Antibody Fv design against a PTS EIIB type-3 domain-containing protein

The target was a PTS EIIB type-3 domain-containing protein from Actinomycetota.

Target sequence: MTQVLVVCAAGASSTFLVRRLTDLASAAGLTWSFAPSSVDSIRDDSTSIVAVSSHVATPQVLDSLITRGISHVVLPDTVRGGFGAEDALAEILSFVDDNDGHAGSIVEPHRVEGTN

Starting Fv, numbered sequentially along each chain: VH: QVQLVQSGAEVKKPGASVKVSCKASGYTFTRNYINWMRQAPGQGLEWMGWIDPSDGLTTYADKFQGRVTFTLDTSISTAYMELSRLRSDDTAVYYCARISRWFMPLTYWGQGTLVTVSS VL: DVVMTQSPLSLPVTLGQPASISCRSSQSLQDNSPLSGVHWYLQKPGQSPQLLIYLVIIRKSGVPDRFSGSGSGTDFTLKISRVEAEDVGVYYCMQWLGNSQTFGQGTKLEIK

In silico complex, binder last:
């Protein structure tokens, strides 16, 4: 199961966003989980996708994630106050596409042997 | 600036073959699938199959099995579709499109190639 | 074989009014493939098709929020909350299940 850790500025906002993302992913047919988190609570060996709100994504936070080798995506400015879950999910999916399925944590596409 | 550019229009006689090219740019060619579709005049879209440029694995739609062949030239980031034993009802616009390996199927389409089959 | 059935096939709409397009599959569209699901395309007159919505509900970047997708199982819907002149064209649902793809017949949306 793919897990996304959501890093936001405020606890109530992150809880609402996480609930909305969970509902959207389920509606999109994805077996993903979302959880609120903080940069400091994320383990260096985590295989989770880390989604950082734009308000939290300071150069210092991003440099920390990069230095620790933690894969992350910065969410669009439209994601704030617990709103913008649709834009957030779309950005996370684009990140996965750009990073070739996130190091094996995503189920590979169906492959079917062709006939000549 | 992902781009798929197809070869130009063709006029063929029944029984001939046609080979349509699809040149990709703006991304790593082997990281995404190439899909082939066609659209007869005034009709809907019809899937023909796809190819994985990373290893050449192909899937052909049942209707075209035995008549269609997908090939690649990875040195020039180009996919080819060849349809043999053409009939008049093969007259259509043929499209290539990129399939994201993961989530966004058919995000970038070629401009289409009109193939006219007439005696 | 999965068959995707769209309704209506012709959809004249008054400018500014809502529109709804239905797509029904002949079998349930549930598996764990990331590409599996229903996707929606618009072919504007004289153009190649363009992706609007993928994975049932996700709008492609740049698609206005007046477009929304919904559905599960065998029944899927594309809605336009307020039709604009630029929305004219043929809408296709497409399903990918296993190793094959199926397009619906298309729904021609036009301003009446």
């Amino acid at each position: 199961m793919t897990q996304v850790l959501v890093v936001c500025a405020a606890g109530a906002s992150s809880t609402f966003l996480v609930r909305r993302l969970t509902d959207l992913a389920s509606a999109a047919g994805l077996t993903w989980s979302f959880a609120p988190s903080s940069v400091d609570s994320i383990r260096d060996d985590s295989t989770s996708i880390v989604a950082v709100s734009s308000h939290v994504a300071t150069p210092q936070v991003l440099d920390s994630l990069i230095t620790r080798g933690i894969s992350h995506v910065v969410l669009p400015d439209t994601v704030r106050g617990g709103f913008g879950a649709e834009d957030a999910l779309a950005e996370i999916l684009s990140f996965v596409d750009d990073n070739d399925g996130h190091a094996g944590s995503i189920v590979e596409p169906h492959r079917v042997e062709g006939t000549n | 600036q992902v781009q798929l550019v197809q070869s130009g229009a063709e006029v063929k006689k029944p029984g001939a073959s046609v080979k349509v090219s699809c040149k990709a740019s703006g991304y790593t060619f082997t990281r995404n699938y190439i899909n082939w579709m066609r659209q007869a005049p005034g009709q809907g879209l019809e899937w023909m199959g796809w190819i994985d440029p990373s290893d050449g694995l192909t899937t052909y739609a049942d209707k075209f099995q035995g008549r269609v062949t997908f090939t690649l030239d990875t040195s020039i980031s180009t996919a080819y579709m060849e349809l043999s034993r053409l009939r008049s009802d093969d007259t259509a616009v043929y499209y290539c499109a990129r399939i994201s390996r993961w989530f966004m199927p058919l995000t970038y389409w070629g401009q289409g190639t009109l193939v006219t089959v007439s005696s | 074989d999965v068959v995707m059935t769209q309704s209506p096939l012709s959809l004249p709409v008054t400018l500014g009014q809502p529109a709804s397009i239905s797509c029904r599959s002949s079998q349930s569209l549930q598996d764990n493939s990331p590409l599996s699901g229903v996707h929606w395309y618009l072919q504007k007159p004289g153009q190649s098709p363009q992706l609007l919505i993928y994975l049932v509900i996700i709008r492609k970047s740049g698609v206005p929020d007046r477009f929304s997708g919904s559905g599960s199982g065998t029944d899927f819907t594309l809605k336009i909350s307020r039709v604009e002149a630029e929305d004219v064209g043929v809408y296709y649902c497409m399903q990918w299940l296993g190793n094959s793809q199926t397009f619906g017949q298309g729904t021609k949306l036009e301003i009446k």

All structures and changes in binding came from computation, not measurement.

Trial 1 made heavy-chain p.Phe103Gln in CDR-H3. The phenylalanine lay against target Leu30, Trp32, Leu93, Val96 and Asp97, with a backbone hydrogen bond to Asp97. The mutation was predicted to impair binding. The variant could not be placed reliably on the target, probably because a polar amide was a poor substitute for an aromatic ring in this largely hydrophobic patch.

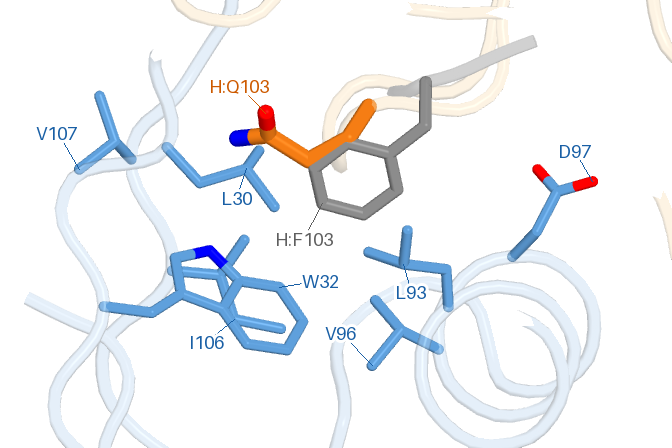
Heavy-chain p.Phe103Gln, with the old side chain gray, the new one orange and target residues, including Leu30, Trp32 and Leu93, blue. Throughout, dashed lines are the polar contacts of just the one model drawn; a bond that most other predictions lack is treated as absent in the text.

Trial 2, heavy-chain p.Leu57Gly, removed a CDR-H2 side chain that only grazed target Arg111. It was predicted to be tolerated but brought no gain and was not kept. Glycine grazed the same arginine, suggesting that the leucine had contributed little.

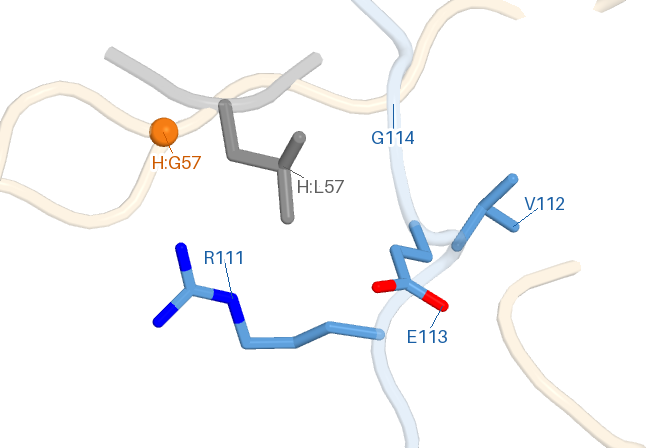
Heavy-chain p.Leu57Gly beside target Arg111, Val112, Glu113 and Gly114.

Trial 3 introduced heavy-chain p.Arg31Lys in CDR-H1, where arginine rested against target Asp100. The predicted effect was neutral, and the starting design remained the incumbent. Lysine preserved the contact, as seemed reasonable for another long, positive side chain beside a carboxylate.

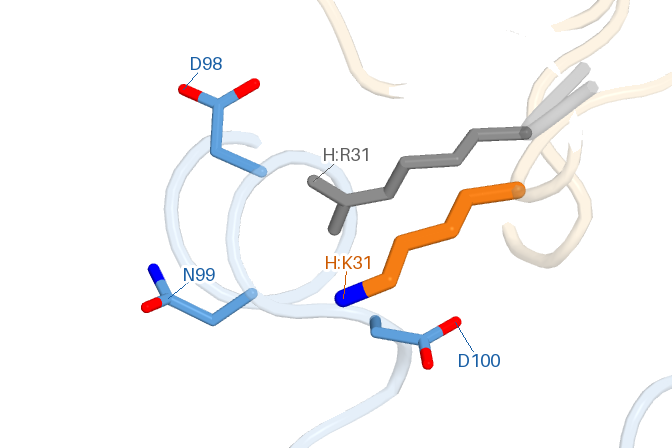
Heavy-chain p.Arg31Lys with target Asp98, Asn99 and Asp100.

In trial 4, heavy-chain p.Arg101Ile replaced a CDR-H3 arginine in marginal contact with target Asp100 and Pro109. The variant was a poorer predicted binder, with no dependable bound structure. Such light contacts did not explain the loss, although a positive charge may have suited this acidic surface, or the branched isoleucine may have disturbed the loop.

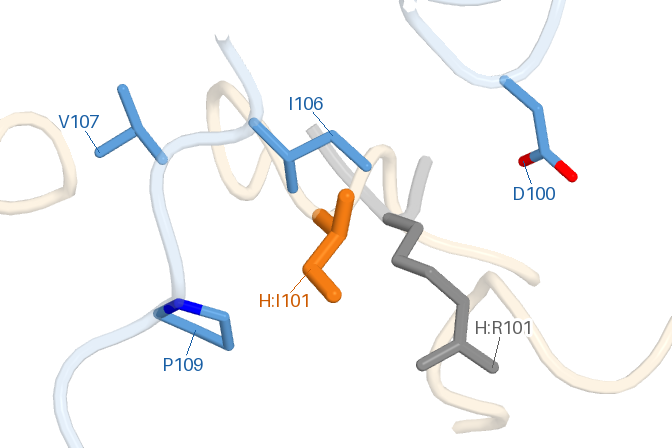
Heavy-chain p.Arg101Ile near target Asp100, Ile106, Val107 and Pro109.

Trial 5 made heavy-chain p.Trp102Phe, also in CDR-H3. The tryptophan touched target Asp97, Asp100, Gly101, Ile106, Glu108 and Pro109. The modelled interaction got stronger, and the variant became the incumbent. Phenylalanine kept most of those neighbors, exchanged target Pro109 for Val107 and added a backbone hydrogen bond to target Asp97, while light-chain Leu35 took up contact with target Pro109. The smaller ring may have let CDR-H3 settle more comfortably against the target loop.

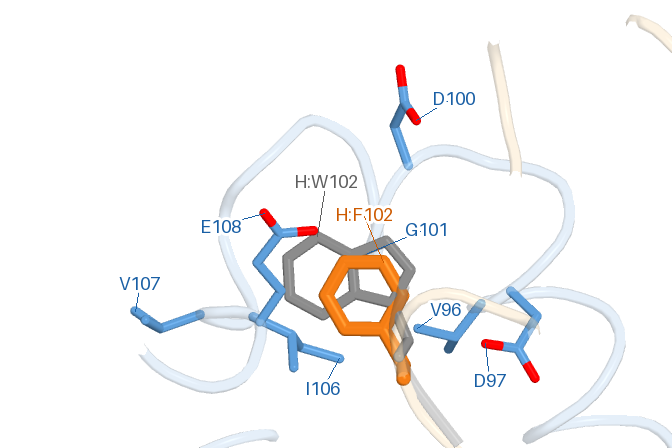
Heavy-chain p.Trp102Phe among target Asp97, Asp100, Gly101, Ile106, Val107 and Glu108.

Trial 6, heavy-chain p.Phe103Trp, enlarged the ring that sat against target Leu30, Trp32, Leu93, Val96 and Asp97. This was predicted to be severely damaging. No convincing complex emerged, which suggested that the bulkier indole did not fit the interface as it was then arranged.

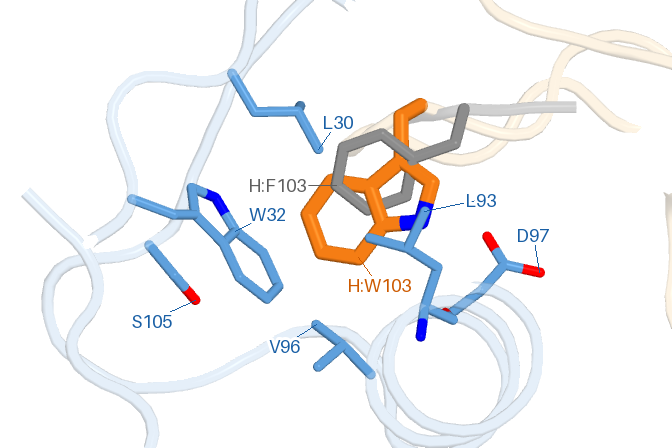
Heavy-chain p.Phe103Trp with target Leu30, Trp32, Leu93, Val96 and Asp97.

Trial 7 combined heavy-chain p.Arg31Ser/p.Phe102Asp with light-chain p.Asn99Asp. In the incumbent, heavy-chain Arg31 formed a salt bridge with target Asp100 and a hydrogen bond to the backbone of target Asp98. Heavy-chain Phe102 lay against target Asp97 and the following loop, while light-chain Asn99, in CDR-L3, just brushed target Val112. The predicted effect was strongly negative, and the binding mode became uncertain. Losing a ring and adding negative charge near an acidic surface were plausible causes, but no single mutation could be blamed.

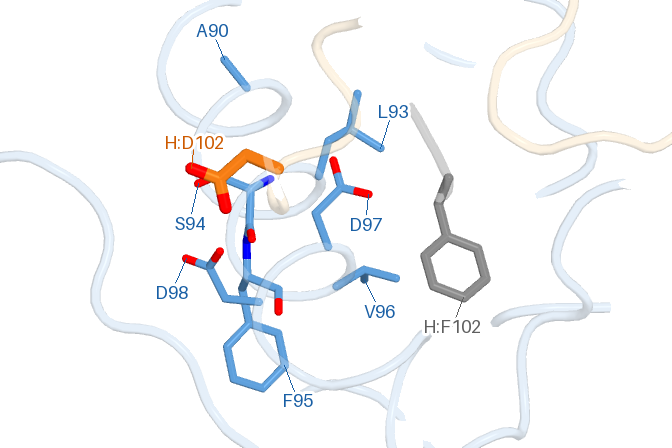
Heavy-chain p.Phe102Asp, with the variant superimposed on the earlier design's pose, beside target Ala90 and Leu93 through Asp98.

Trial 8 made heavy-chain p.Arg31His, replacing the arginine that engaged target Asp98 and Asp100. Predicted binding was essentially unchanged, so the incumbent stayed. Histidine made no persistent target contact, implying that the arginine's polar interactions were worth little overall, as is common where water competes for them.

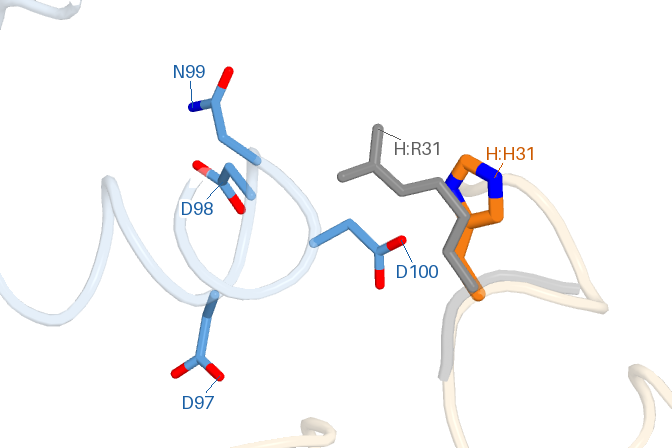
Heavy-chain p.Arg31His alongside target Asp97 through Asp100.

Trial 9, light-chain p.Ile58Val, shortened a CDR-L2 residue that touched target Ala28, Leu89 and Ala90. The mutation was predicted to be advantageous and was carried forward. Valine lay against target Ala90 and Leu93. Being still branched and hydrophobic but one carbon smaller, it may have fitted this helical surface more closely.

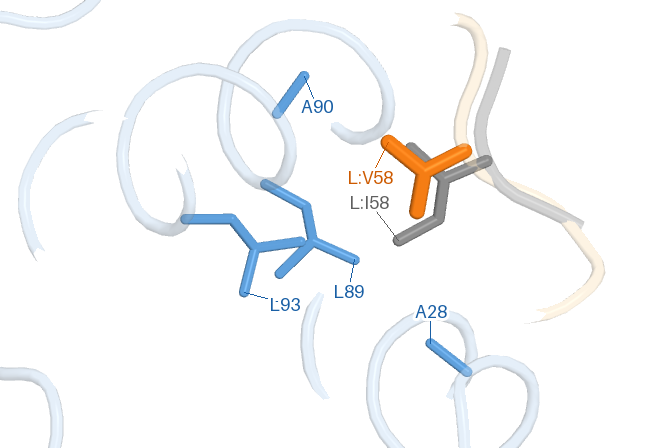
Light-chain p.Ile58Val with target Ala28, Leu89, Ala90 and Leu93.

Trial 10 introduced light-chain p.Pro34Gly in CDR-L1, where the incumbent's proline rested on target Leu30. The variant was a better predicted binder and became the incumbent. Glycine itself had no lasting target contact. Elsewhere, light-chain Gly98 gained a backbone hydrogen bond to target His110, and heavy-chain Tyr33 lost its contact with that histidine. The benefit was probably indirect, perhaps arising from a more flexible loop that let the Fv shift.

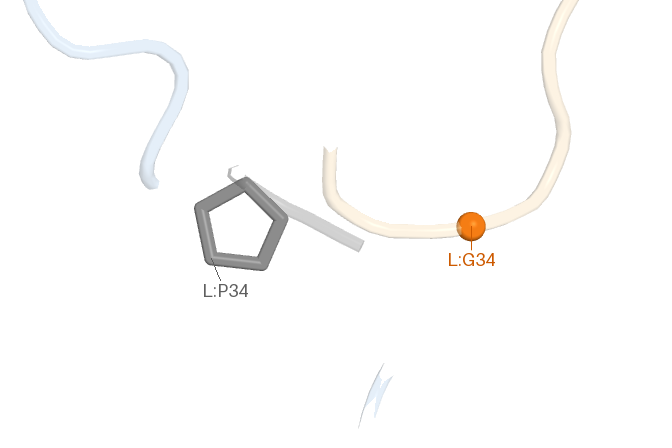
Light-chain p.Pro34Gly, with the old binder superimposed on the new pose and no target residue near enough to draw.

Trial 11 applied heavy-chain p.Phe103Trp to this updated incumbent, in which phenylalanine still met target Leu30, Trp32, Leu93, Val96 and Asp97. The modelled interaction got much weaker, and no reliable placement was found. The light-chain mutations at positions 34 and 58 had apparently not made room for the indole.

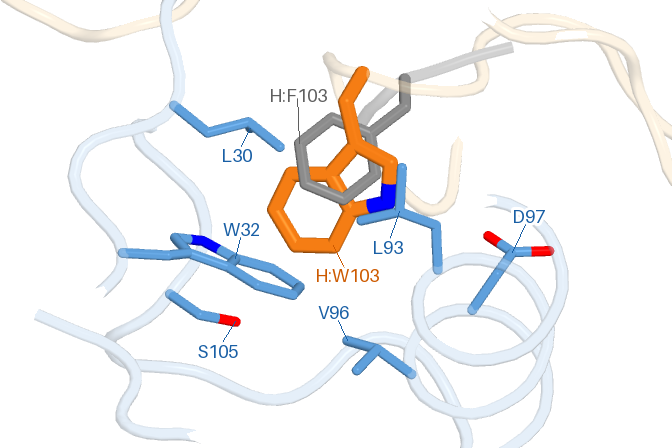
Heavy-chain p.Phe103Trp near target Leu30, Trp32, Leu93, Val96 and Asp97.

Trial 12 joined heavy-chain p.Asp52Glu/p.Ser54Asp in CDR-H2 to light-chain p.Leu35Ala in CDR-L1. Heavy-chain Asp52 formed a salt bridge with target Arg111 but also sat near the like charge of target Glu108. The serine skimmed target Arg111, and the leucine touched target Leu30 and Pro109. Together the mutations were predicted to impair binding greatly, leaving no trustworthy complex. Greater repulsion from target Glu108 and lost hydrophobic contact could both have contributed, but their effects were not separated.

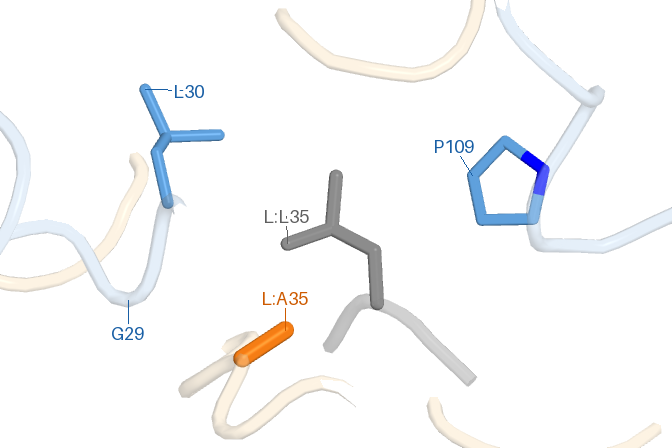
Light-chain p.Leu35Ala, with the variant overlaid on the earlier design's pose, beside target Gly29, Leu30 and Pro109.

Trial 13, light-chain p.Ile57Val, trimmed a CDR-L2 side chain lying on target Leu24, Ala27 and Ala28. It was predicted to be tolerated, without displacing the incumbent. Valine kept the alanine contacts but no longer reached target Leu24, so that contact seemed dispensable.

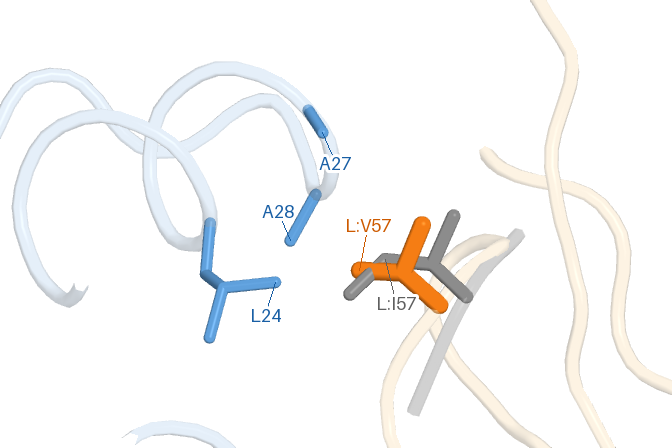
Light-chain p.Ile57Val with target Leu24, Ala27 and Ala28.

Trial 14 combined heavy-chain p.Phe103Trp with light-chain p.Leu35Pro/p.Ser36Ile. The phenylalanine occupied its usual patch around target Trp32 and Leu93, the leucine touched target Leu30 and Pro109, and the serine had no consistent target partner. The combination was predicted to improve binding, and all three mutations were kept.

Tryptophan retained the phenylalanine's neighbors, reached target Ile106 and hydrogen-bonded to the backbone of target Leu93, in place of the earlier bond to target Asp97. Light-chain Pro35 touched target Pro109, while light-chain Ile36 lay against target Ala28 and Gly29 and made a backbone-to-backbone hydrogen bond with that alanine. Since tryptophan alone had twice been predicted to be very damaging, the altered CDR-L1 probably helped accommodate it. The individual roles of the two light-chain mutations remained unresolved.

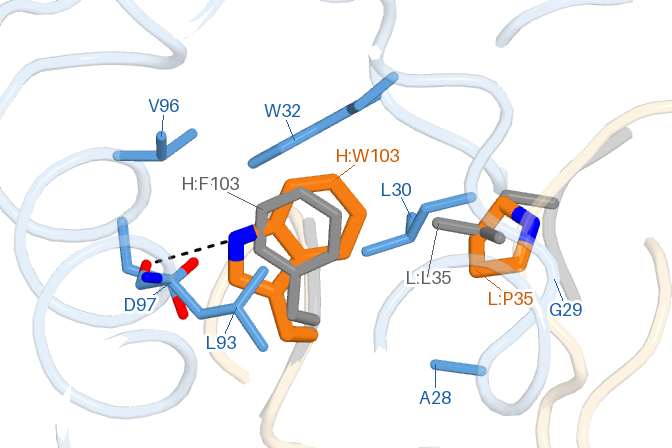
Heavy-chain p.Phe103Trp and light-chain p.Leu35Pro with target Ala28, Gly29, Leu30, Trp32, Leu93 and Val96.

Trial 15 made light-chain p.Asp31Arg, reversing the charge of a CDR-L1 residue with no stable target contact. The variant was a far poorer predicted binder and had no well-defined position on the target. Direct contacts offered no explanation, though the aspartate may have supported the shape of its loop.

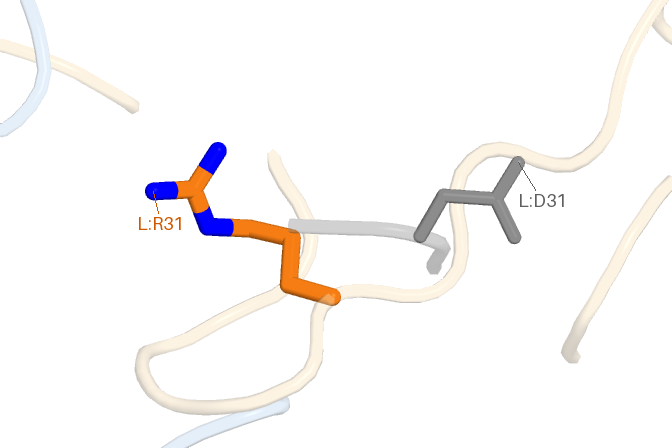
Light-chain p.Asp31Arg, with the variant overlaid on the earlier design's pose and no target residue close enough to show.

Trial 16, heavy-chain p.Met104Gly, removed a CDR-H3 side chain that only brushed target Ser94 and Asp97. The predicted effect was positive, and the mutation was retained. Glycine had only slight contact with target His110, but heavy-chain Arg101 gained a salt bridge with target Asp100, and light-chain framework Tyr54 came against target Leu93. Heavy-chain Phe102 and Trp103 ceased to lean on target Asp97, and the tryptophan also lost target Ile106. Removing bulk or freeing the backbone may have allowed a favorable rearrangement.

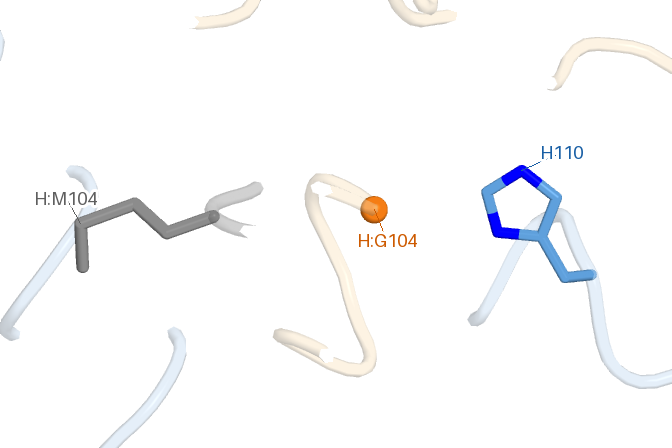
Heavy-chain p.Met104Gly near target His110, with the old binder superimposed on the new pose.

This variant was the best overall and a far better predicted binder than the starting Fv, with a confidently modelled interface. It carried heavy-chain p.Trp102Phe/p.Phe103Trp/p.Met104Gly and light-chain p.Pro34Gly/p.Leu35Pro/p.Ser36Ile/p.Ile58Val.

Final Fv: VH: QVQLVQSGAEVKKPGASVKVSCKASGYTFTRNYINWMRQAPGQGLEWMGWIDPSDGLTTYADKFQGRVTFTLDTSISTAYMELSRLRSDDTAVYYCARISRFWGPLTYWGQGTLVTVSS VL: DVVMTQSPLSLPVTLGQPASISCRSSQSLQDNSGPIGVHWYLQKPGQSPQLLIYLVIVRKSGVPDRFSGSGSGTDFTLKISRVEAEDVGVYYCMQWLGNSQTFGQGTKLEIK

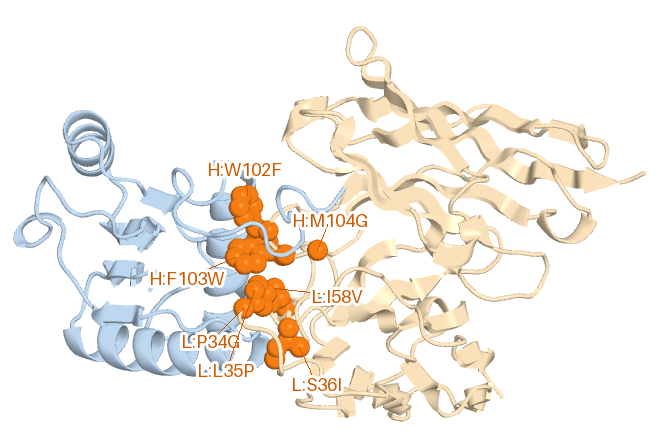
The whole final complex, with the target pale blue, the binder pale orange and side chains that differ from the start as orange spheres.

The predictions favored a binder built around an aromatic pair in CDR-H3. At heavy-chain position 102, phenylalanine was preferred to tryptophan against the target loop spanning Asp100 to Glu108. Heavy-chain position 103 covered target Leu30, Trp32, Leu93 and Val96, where phenylalanine served well and tryptophan was favored only alongside light-chain Pro35 and Ile36. Modest hydrophobic side chains suited the neighboring helices, with valine at light-chain position 58 and either isoleucine or valine at 57. Glycine was favored at light-chain position 34 and heavy-chain position 104, despite making little contact itself.

Around this core, the final model paired heavy-chain Arg101 with target Asp100 and Glu108, and heavy-chain Asp52 and Asp55 with target Arg111. Heavy-chain Ser100, heavy-chain Tyr33 and light-chain Trp96, none of them varied, hydrogen-bonded to target Asp97, Glu108 and His110, respectively. Heavy-chain positions 31 and 57 accepted the single substitutions tried. The predictions argued against glutamine or an unaccompanied tryptophan at heavy-chain position 103, isoleucine at heavy-chain position 101 and arginine at light-chain position 31. They also discouraged new acidic residues facing the target's acidic stretch, although that evidence came only from combined mutations.